# Reshaping a nanobody's interface with ribosome-binding factor A

The target is ribosome-binding factor A from the Terrabacteria group: MSIKTKRIASLLMEEISDILQNEVNDSDIRFVTITDCKVDADLTLAQVYCTVLDESKKDKCLHDLNEAKGFIKTELAKRKLEIRRIPDLRFIYDESIEYASRIEKIISEINE

The starting nanobody, numbered sequentially like the target, is: QVQLQESGGGLVQAGGSLRLSCTTSGLTSSILNYSWFRQAPGEEREFVGAIARKSGLTDYADSVKGRFTISRDNAKNTFYLQMNSLKTEDTAVYYCAALVRDSGGNGRVYLYWGQGTQVTVSS

The two are predicted to dock like this:
């Protein structure tokens, strides 16, 4: 990604996170955490990576997020972000968060 | 980088109460939420509950809803698990965790873990 699209992706991560915590009524997606965002150069699609702490709710959370993406786009538009347009959203489960935690723990155990 | 340390584990009778504490240090302003997990011998680690650092909103696993309460004290960099009406099936090693956004990198999040504290509920 270019520097410009990286800045837009970071902006979307912050704004979507705030919308989930403060504007969404579904408690099942309030604790969904936005972990990464990849935006194409045309701003047509944002791939929004997310994770949940309660893995038993993973499939329900992804379903609810993708059902709510129209509402989330509307809330993003209300914030009048300085971007050319609001991309379509696709929520994707981020498998990598457990990997990073495992690597850090292994290094600590080896050094202890 | 965030370090976590649990305290307050021990032996308690069924029906009793116990309060766990988790002290956080390091880049604590980057913490998005605090959480508790537990693991019984031979079982997978399971989610217990979480609290958002800023908003204070909570979520709980169905098995502990109504019996356990998570709170935080941002001034002390500490969060708590109040466990009431304890059952023998609550026996486990309890881990605190913090979800942290790496502000210096690509904006990725990491889950940092404490060392664990044993809770044993006897009949």
């Amino acid at each position: 990604m270019s520097i410009k699209t990286k800045r837009i992706a970071s902006l979307l991560m912050e704004e979507i996170s705030d919308i989930l915590q403060n504007e969404v009524n579904d408690s099942d997606i309030r604790f969904v955490t936005i972990t990464d965002c990849k935006v194409d150069a045309d701003l047509t699609l944002a791939q929004v990576y997310c994770t949940v702490l309660d893995e038993s709710k993973k499939d329900k959370c992804l379903h609810d997020l993708n059902e709510a993406k129209g509402f989330i786009k509307t809330e993003l538009a209300k914030r009048k972000l300085e971007i050319r347009r609001i991309p379509d959203l696709r929520f994707i489960y981020d498998e990598s968060i457990e990997y990073a935690s495992r690597i850090e723990k292994i290094i600590s155990e080896i050094n202890e | 980088q965030v370090q976590l340390q649990e305290s307050g584990g021990g032996l308690v009778q069924a029906g009793g109460s116990l309060r766990l504490s988790c002290t956080t240090s390091g880049l604590t302003s980057s913490i998005l939420n605090y959480s508790w997990f537990r693991q019984a011998p031979g079982e997978e680690r399971e989610f217990v509950g979480a609290i958002a650092r800023k908003s204070g909103l909570t979520d709980y696993a169905d098995s502990v809803k109504g019996r356990f309460t998570i709170s935080r004290d941002n001034a002390k960099n500490t969060f708590y698990l109040q466990m009431n009406s304890l059952k023998t099936e609550d026996t486990a090693v309890y881990y605190c965790a913090a979800l942290v956004r790496d502000s210096g990198g690509n904006g990725r999040v990491y889950l940092y873990w404490g060392q664990g504290t044993q809770v044993t509920v006897s009949s």

All structures and binding outcomes here are computational predictions, and none has been measured.

## The CDR2 and CDR3 contacts

With Ile51 to Ala and Leu99 to Pro, the nanobody is predicted to grip the target far worse. In the starting design, our first template, Ile51 in CDR2 grazes target Phe31, and Leu99 in CDR3 rests against target Thr33. The mutant cannot be placed reliably on the target. Proline may distort CDR3, but either substitution could be responsible.

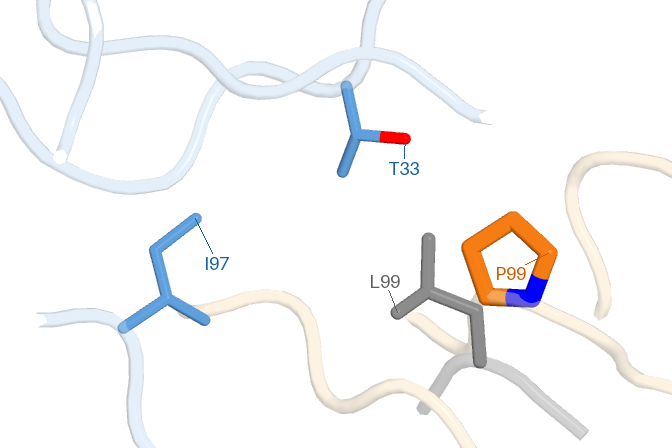
Leu99 to Pro near target Thr33 and Ile97, with the old side chain gray, the new one orange and target residues blue. Throughout, dashed lines are the polar contacts of just the one model drawn; the text counts only contacts that most of the models share.

Put simply, Ile51 to Val makes the modelled binder stick much as before. The smaller side chain still brushes target Phe31, so there seems little contact to lose. Binder Leu111 picks up target Tyr99, but only an improvement replaces the template.

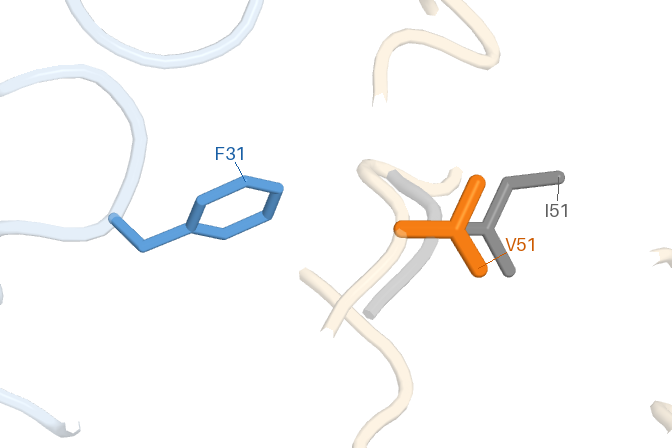
Ile51 to Val beside target Phe31.

The predicted effect of Val109 to Trp in CDR3 is about neutral. Valine lies against target Thr33, whereas tryptophan reaches target Ser17 and hydrogen-bonds to it. Binder Leu32 also meets target Gln21, and binder Arg108 bonds to the backbone of target Thr35. New contacts need not add up to a gain, and the template stays.

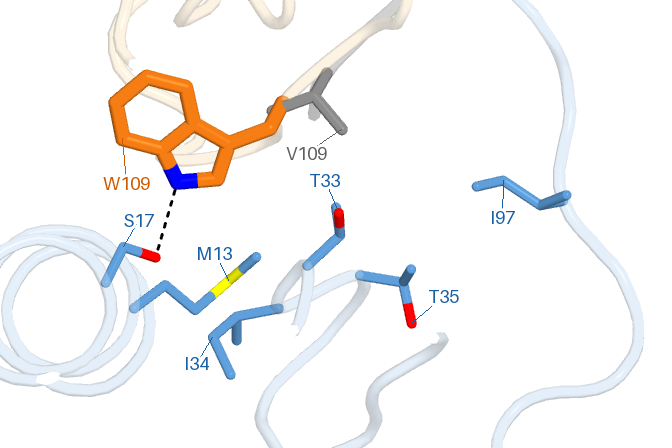
Val109 to Trp among target Met13, Ser17, Thr33 and Thr35.

After Leu111 to Ala in CDR3, computed affinity stands far below the template's. Leucine only skims target Leu53, yet the mutant has no dependable binding position. So light a contact does not explain the loss, though leucine may help support the loop.

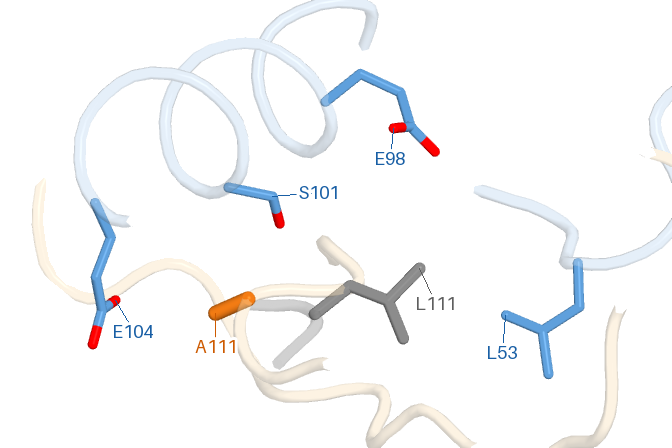
Leu111 to Ala, laid onto the template's pose, with target Leu53, Glu98, Ser101 and Glu104.

With Thr58 to Val in CDR2 and Tyr112 to Arg in CDR3, the expected grip is about the same. The old residues lightly touch target Phe31 and Glu104, respectively, and neither replacement holds a steady contact. Both positions appear peripheral, and neither substitution is kept.

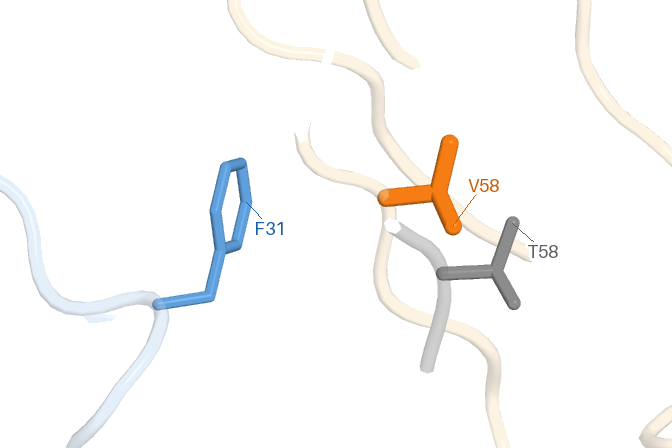
Thr58 to Val near target Phe31.

## Around target Phe31 and Thr33

Asn33 to Asp in CDR1 and Leu99 to Asn together make the binder stick more tightly in the prediction. Asp33 keeps its predecessor's contact with target Phe31, and its negative charge adds a salt bridge to target Arg30. Asn99 hydrogen-bonds to target Thr33, where leucine offered only a nonpolar surface, and the binder shifts position. Both new pairings make chemical sense, but this mutant cannot separate their contributions. It becomes the template.

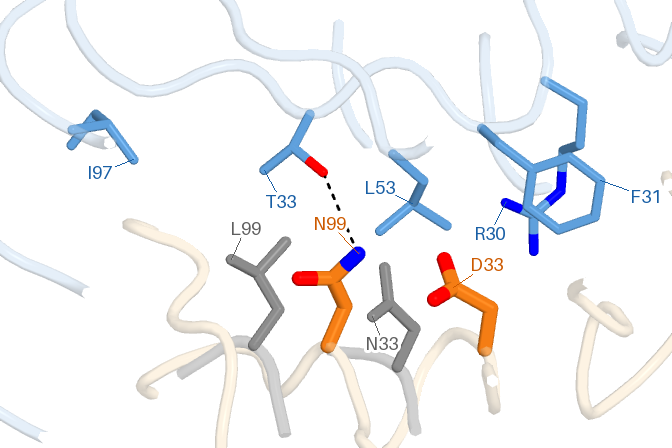
Asn33 to Asp and Leu99 to Asn, with target Arg30, Phe31, Thr33 and Leu53.

The computed effect of Ala52 to Leu in CDR2 is an improvement in binding. Alanine meets only target Phe31, while leucine also reaches target Gln21, plausibly filling spare room.

The binder settles differently, too. Its Leu57 meets target Phe31, its Arg108 gains a salt bridge to target Asp94, and its Val109 forms a backbone-to-backbone hydrogen bond with target Thr35. Binder Lys65 escapes the like charge of target Lys57, although binder Asp33 gives up target Arg30 and Phe31. The gain may reflect this whole rearrangement, and Leu52 joins the template.

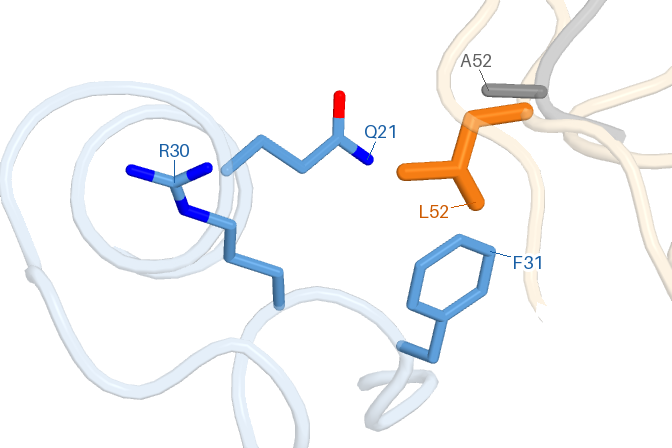
Ala52 to Leu, with the old binder laid onto the new pose, beside target Gln21, Arg30 and Phe31.

## CDR3 against target Thr35 and Leu53

After Val109 to Pro, predicted affinity falls far below the template's. Proline sits against target Thr33 and Thr35 but loses the backbone hydrogen bond to the latter. Unlike valine or tryptophan, it has no backbone NH to donate, which probably makes it a poor partner for this strand. Binder Leu57 also leaves target Phe31, and binder Asp59 approaches the like charge of target Asp28.

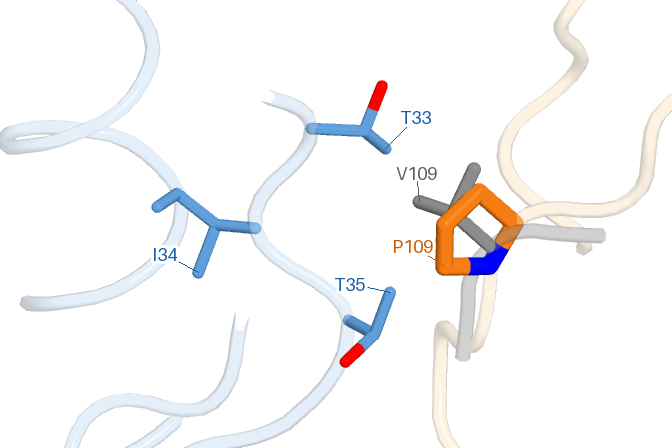
Val109 to Pro alongside target Thr33, Ile34 and Thr35.

With Leu111 to Asn, the modelled binder grips worse. In the current template, leucine nestles against target Leu53 and Tyr99, whereas polar asparagine only grazes target Ile97, Glu98 and Tyr99. The binder moves, and its Asn99 loses the hydrogen bond to target Thr33. New framework contacts, from Phe37 to target Tyr99 and Arg45 to target Ala100, apparently do not compensate.

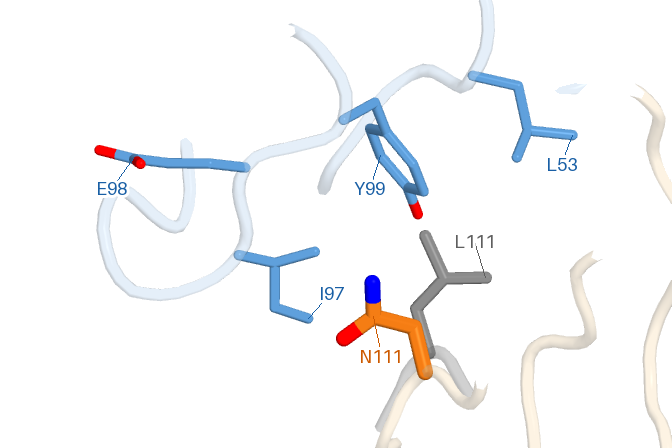
Leu111 to Asn with target Leu53, Ile97, Glu98 and Tyr99.

Leu111 to Tyr is expected to make the binder stick less tightly. Tyrosine retains the contacts with target Leu53 and Tyr99, but the binder again shifts and loses its Asn99 hydrogen bond. Alongside alanine and asparagine, this suggests that the site suits both leucine's size and its nonpolar character. The template keeps Leu111.

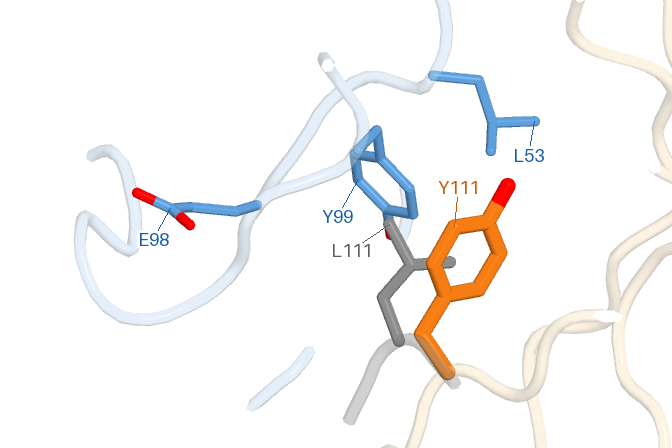
Leu111 to Tyr with target Leu53, Glu98 and Tyr99.

## The CDR2 edge and the polar contacts

The effect of Ile51 to Arg on predicted binding is an improvement. Neither residue contacts the target steadily in this pose, and binder Ala50 loses its contact with target Phe31, so the interface offers no clear explanation. Arg51 is carried into the template.

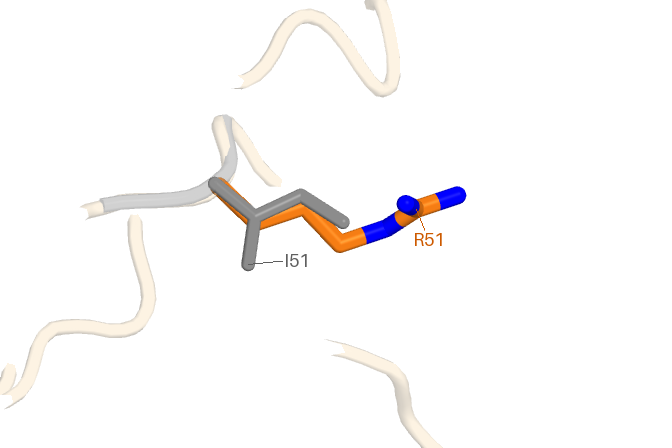
Ile51 to Arg, with no target residue close enough to be drawn.

After Asn99 to Leu and Arg108 to Lys, both in CDR3, expected affinity stands far below the template's. Leucine still touches target Thr33, but its side chain cannot hydrogen-bond. Arginine's broad charged tip forms salt bridges with target Asp36 and Asp94 and a hydrogen bond with target Ser96, while lysine pairs only with target Glu98. The binder shifts, its Val109 loses the backbone bond, and its Leu111 leaves target Leu53. Either substitution could drive these losses.

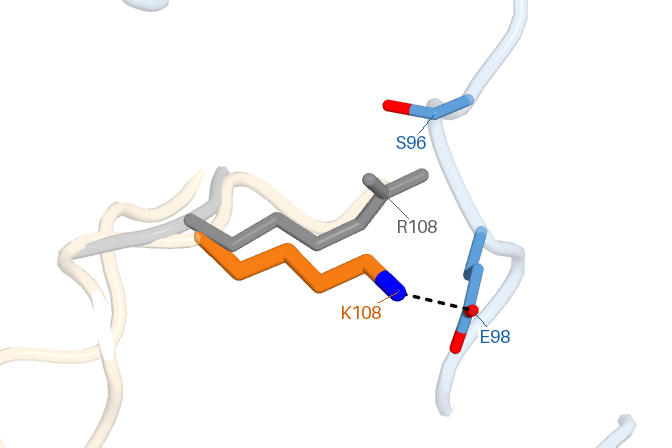
Arg108 to Lys, with the old binder laid onto the new pose, near target Ser96 and Glu98.

With Asp33 to Thr, the binder is predicted to grip worse. Both side chains only brush target Thr33 and Leu53, and the backbone of binder Leu111 even gains a hydrogen bond to target Ser101. The contacts do not account for the decline, but this single substitution supports keeping Asp33.

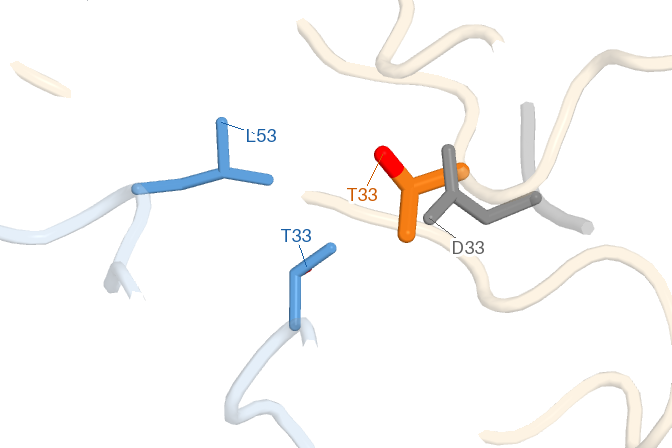
Binder Asp33 to Thr near target Thr33 and Leu53.

Arg51 to Ile and Asn99 to Leu make the modelled binder stick far less tightly. Position 51 still has no steady contact, and leucine touches target Thr33 without bonding to it. Binder Arg108 loses target Asp36, and binder Val109 loses its backbone bond to target Thr35. The drop looks larger than the earlier gain from Arg51, suggesting that Asn99 matters in its own right, perhaps by keeping CDR3 aligned.

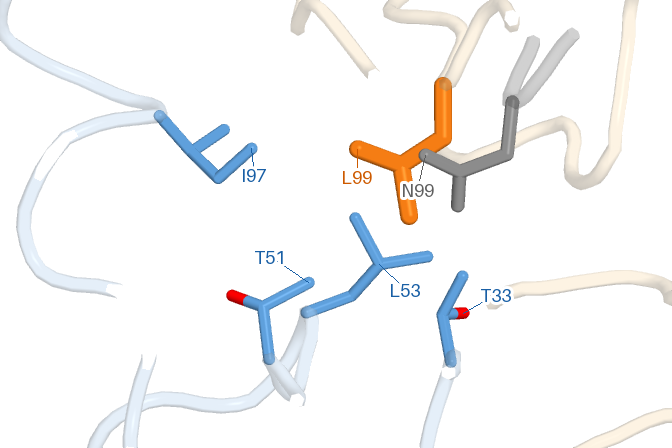
Asn99 to Leu among target Thr33, Thr51, Leu53 and Ile97.

The computed effect of Arg108 to Lys with Leu111 to Gly is a large reduction in binding. Lysine keeps the salt bridge to target Asp36 but lacks arginine's links to target Asp94 and Ser96. Glycine has no side chain to lay against target Leu53. Binder Phe37 also leaves that residue, and binder Asn99 loses its hydrogen bond. Polar and nonpolar contacts both suffer, so neither substitution can be singled out.

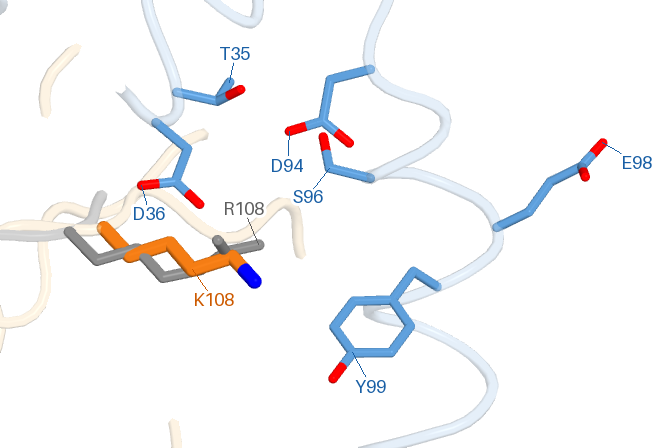
Arg108 to Lys with target Asp36, Asp94, Ser96 and Glu98.

## CDR2 against target Gln21 and Phe31

After Leu57 to Ala and Asn99 to Gly, predicted affinity lies far below the template's, and no reliable complex emerges. The substitutions trim the CDR2 side chain that covers target Phe31 and remove the one that bonds to target Thr33. Either loss, or extra loop flexibility from glycine, could contribute.

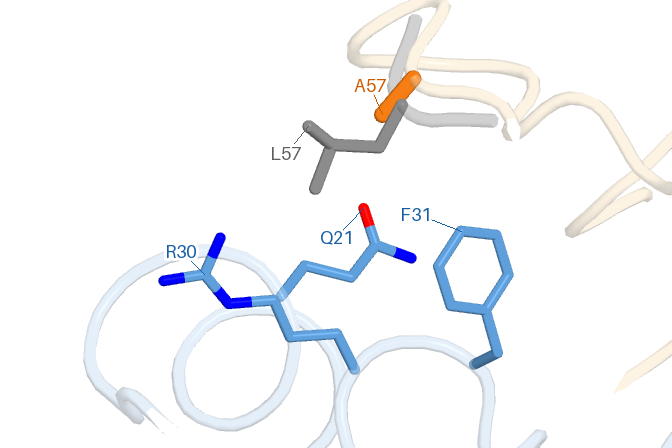
Leu57 to Ala, laid onto the template's pose, near target Gln21, Arg30 and Phe31.

With Leu52 to Pro, the expected grip is far worse. Like the original alanine, proline meets target Phe31 without reaching target Gln21, and its ring may also strain CDR2. Farther away, binder Arg108 fits less closely against target Asp36. Binder Asp59 moves clear of the like charge on target Asp54, but that relief seems insufficient, and the template stays.

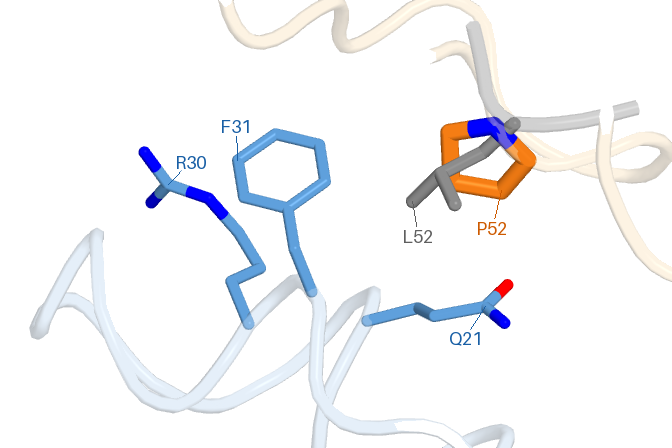
Leu52 to Pro beside target Gln21, Arg30 and Phe31.

## The whole interface

The best design combines Asn33 to Asp, Ile51 to Arg, Ala52 to Leu and Leu99 to Asn. It has a confidently modelled interface and is predicted to bind far better than the starting nanobody.

Its sequence is: QVQLQESGGGLVQAGGSLRLSCTTSGLTSSILDYSWFRQAPGEEREFVGARLRKSGLTDYADSVKGRFTISRDNAKNTFYLQMNSLKTEDTAVYYCAANVRDSGGNGRVYLYWGQGTQVTVSS

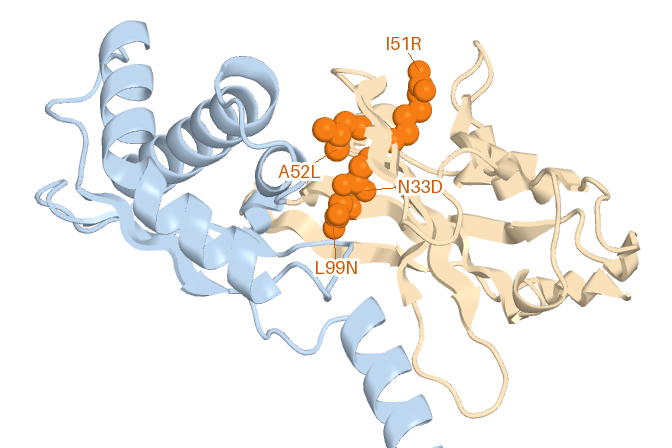
The final complex, with the target pale blue, the binder pale orange and side chains that differ from the start as orange spheres.

The predictions favor nonpolar cover over two target residues. Target Phe31 takes binder Leu52 and Leu57, with Leu52 long enough to reach target Gln21 as well. Target Leu53 takes the binder's framework Phe37 and Phe47 along with its Leu111, which fares better than alanine, asparagine or tyrosine.

Along the target strand from Thr33 to Asp36, they favor polar partners from CDR3. These are an asparagine at 99 to bond with target Thr33, a backbone at 109 able to pair with target Thr35, and probably an arginine at 108 to span target Asp36, Asp94 and Ser96, although that arginine is never changed alone. Binder Asp33 and Arg51 are also preferred, for reasons their contacts do not reveal.

The predictions argue against proline at binder positions 52 and 109, against departing from leucine's size and character at 111, and against substitutions that cost the hydrogen bonds to target Thr33 and Thr35, even when new contacts appear elsewhere.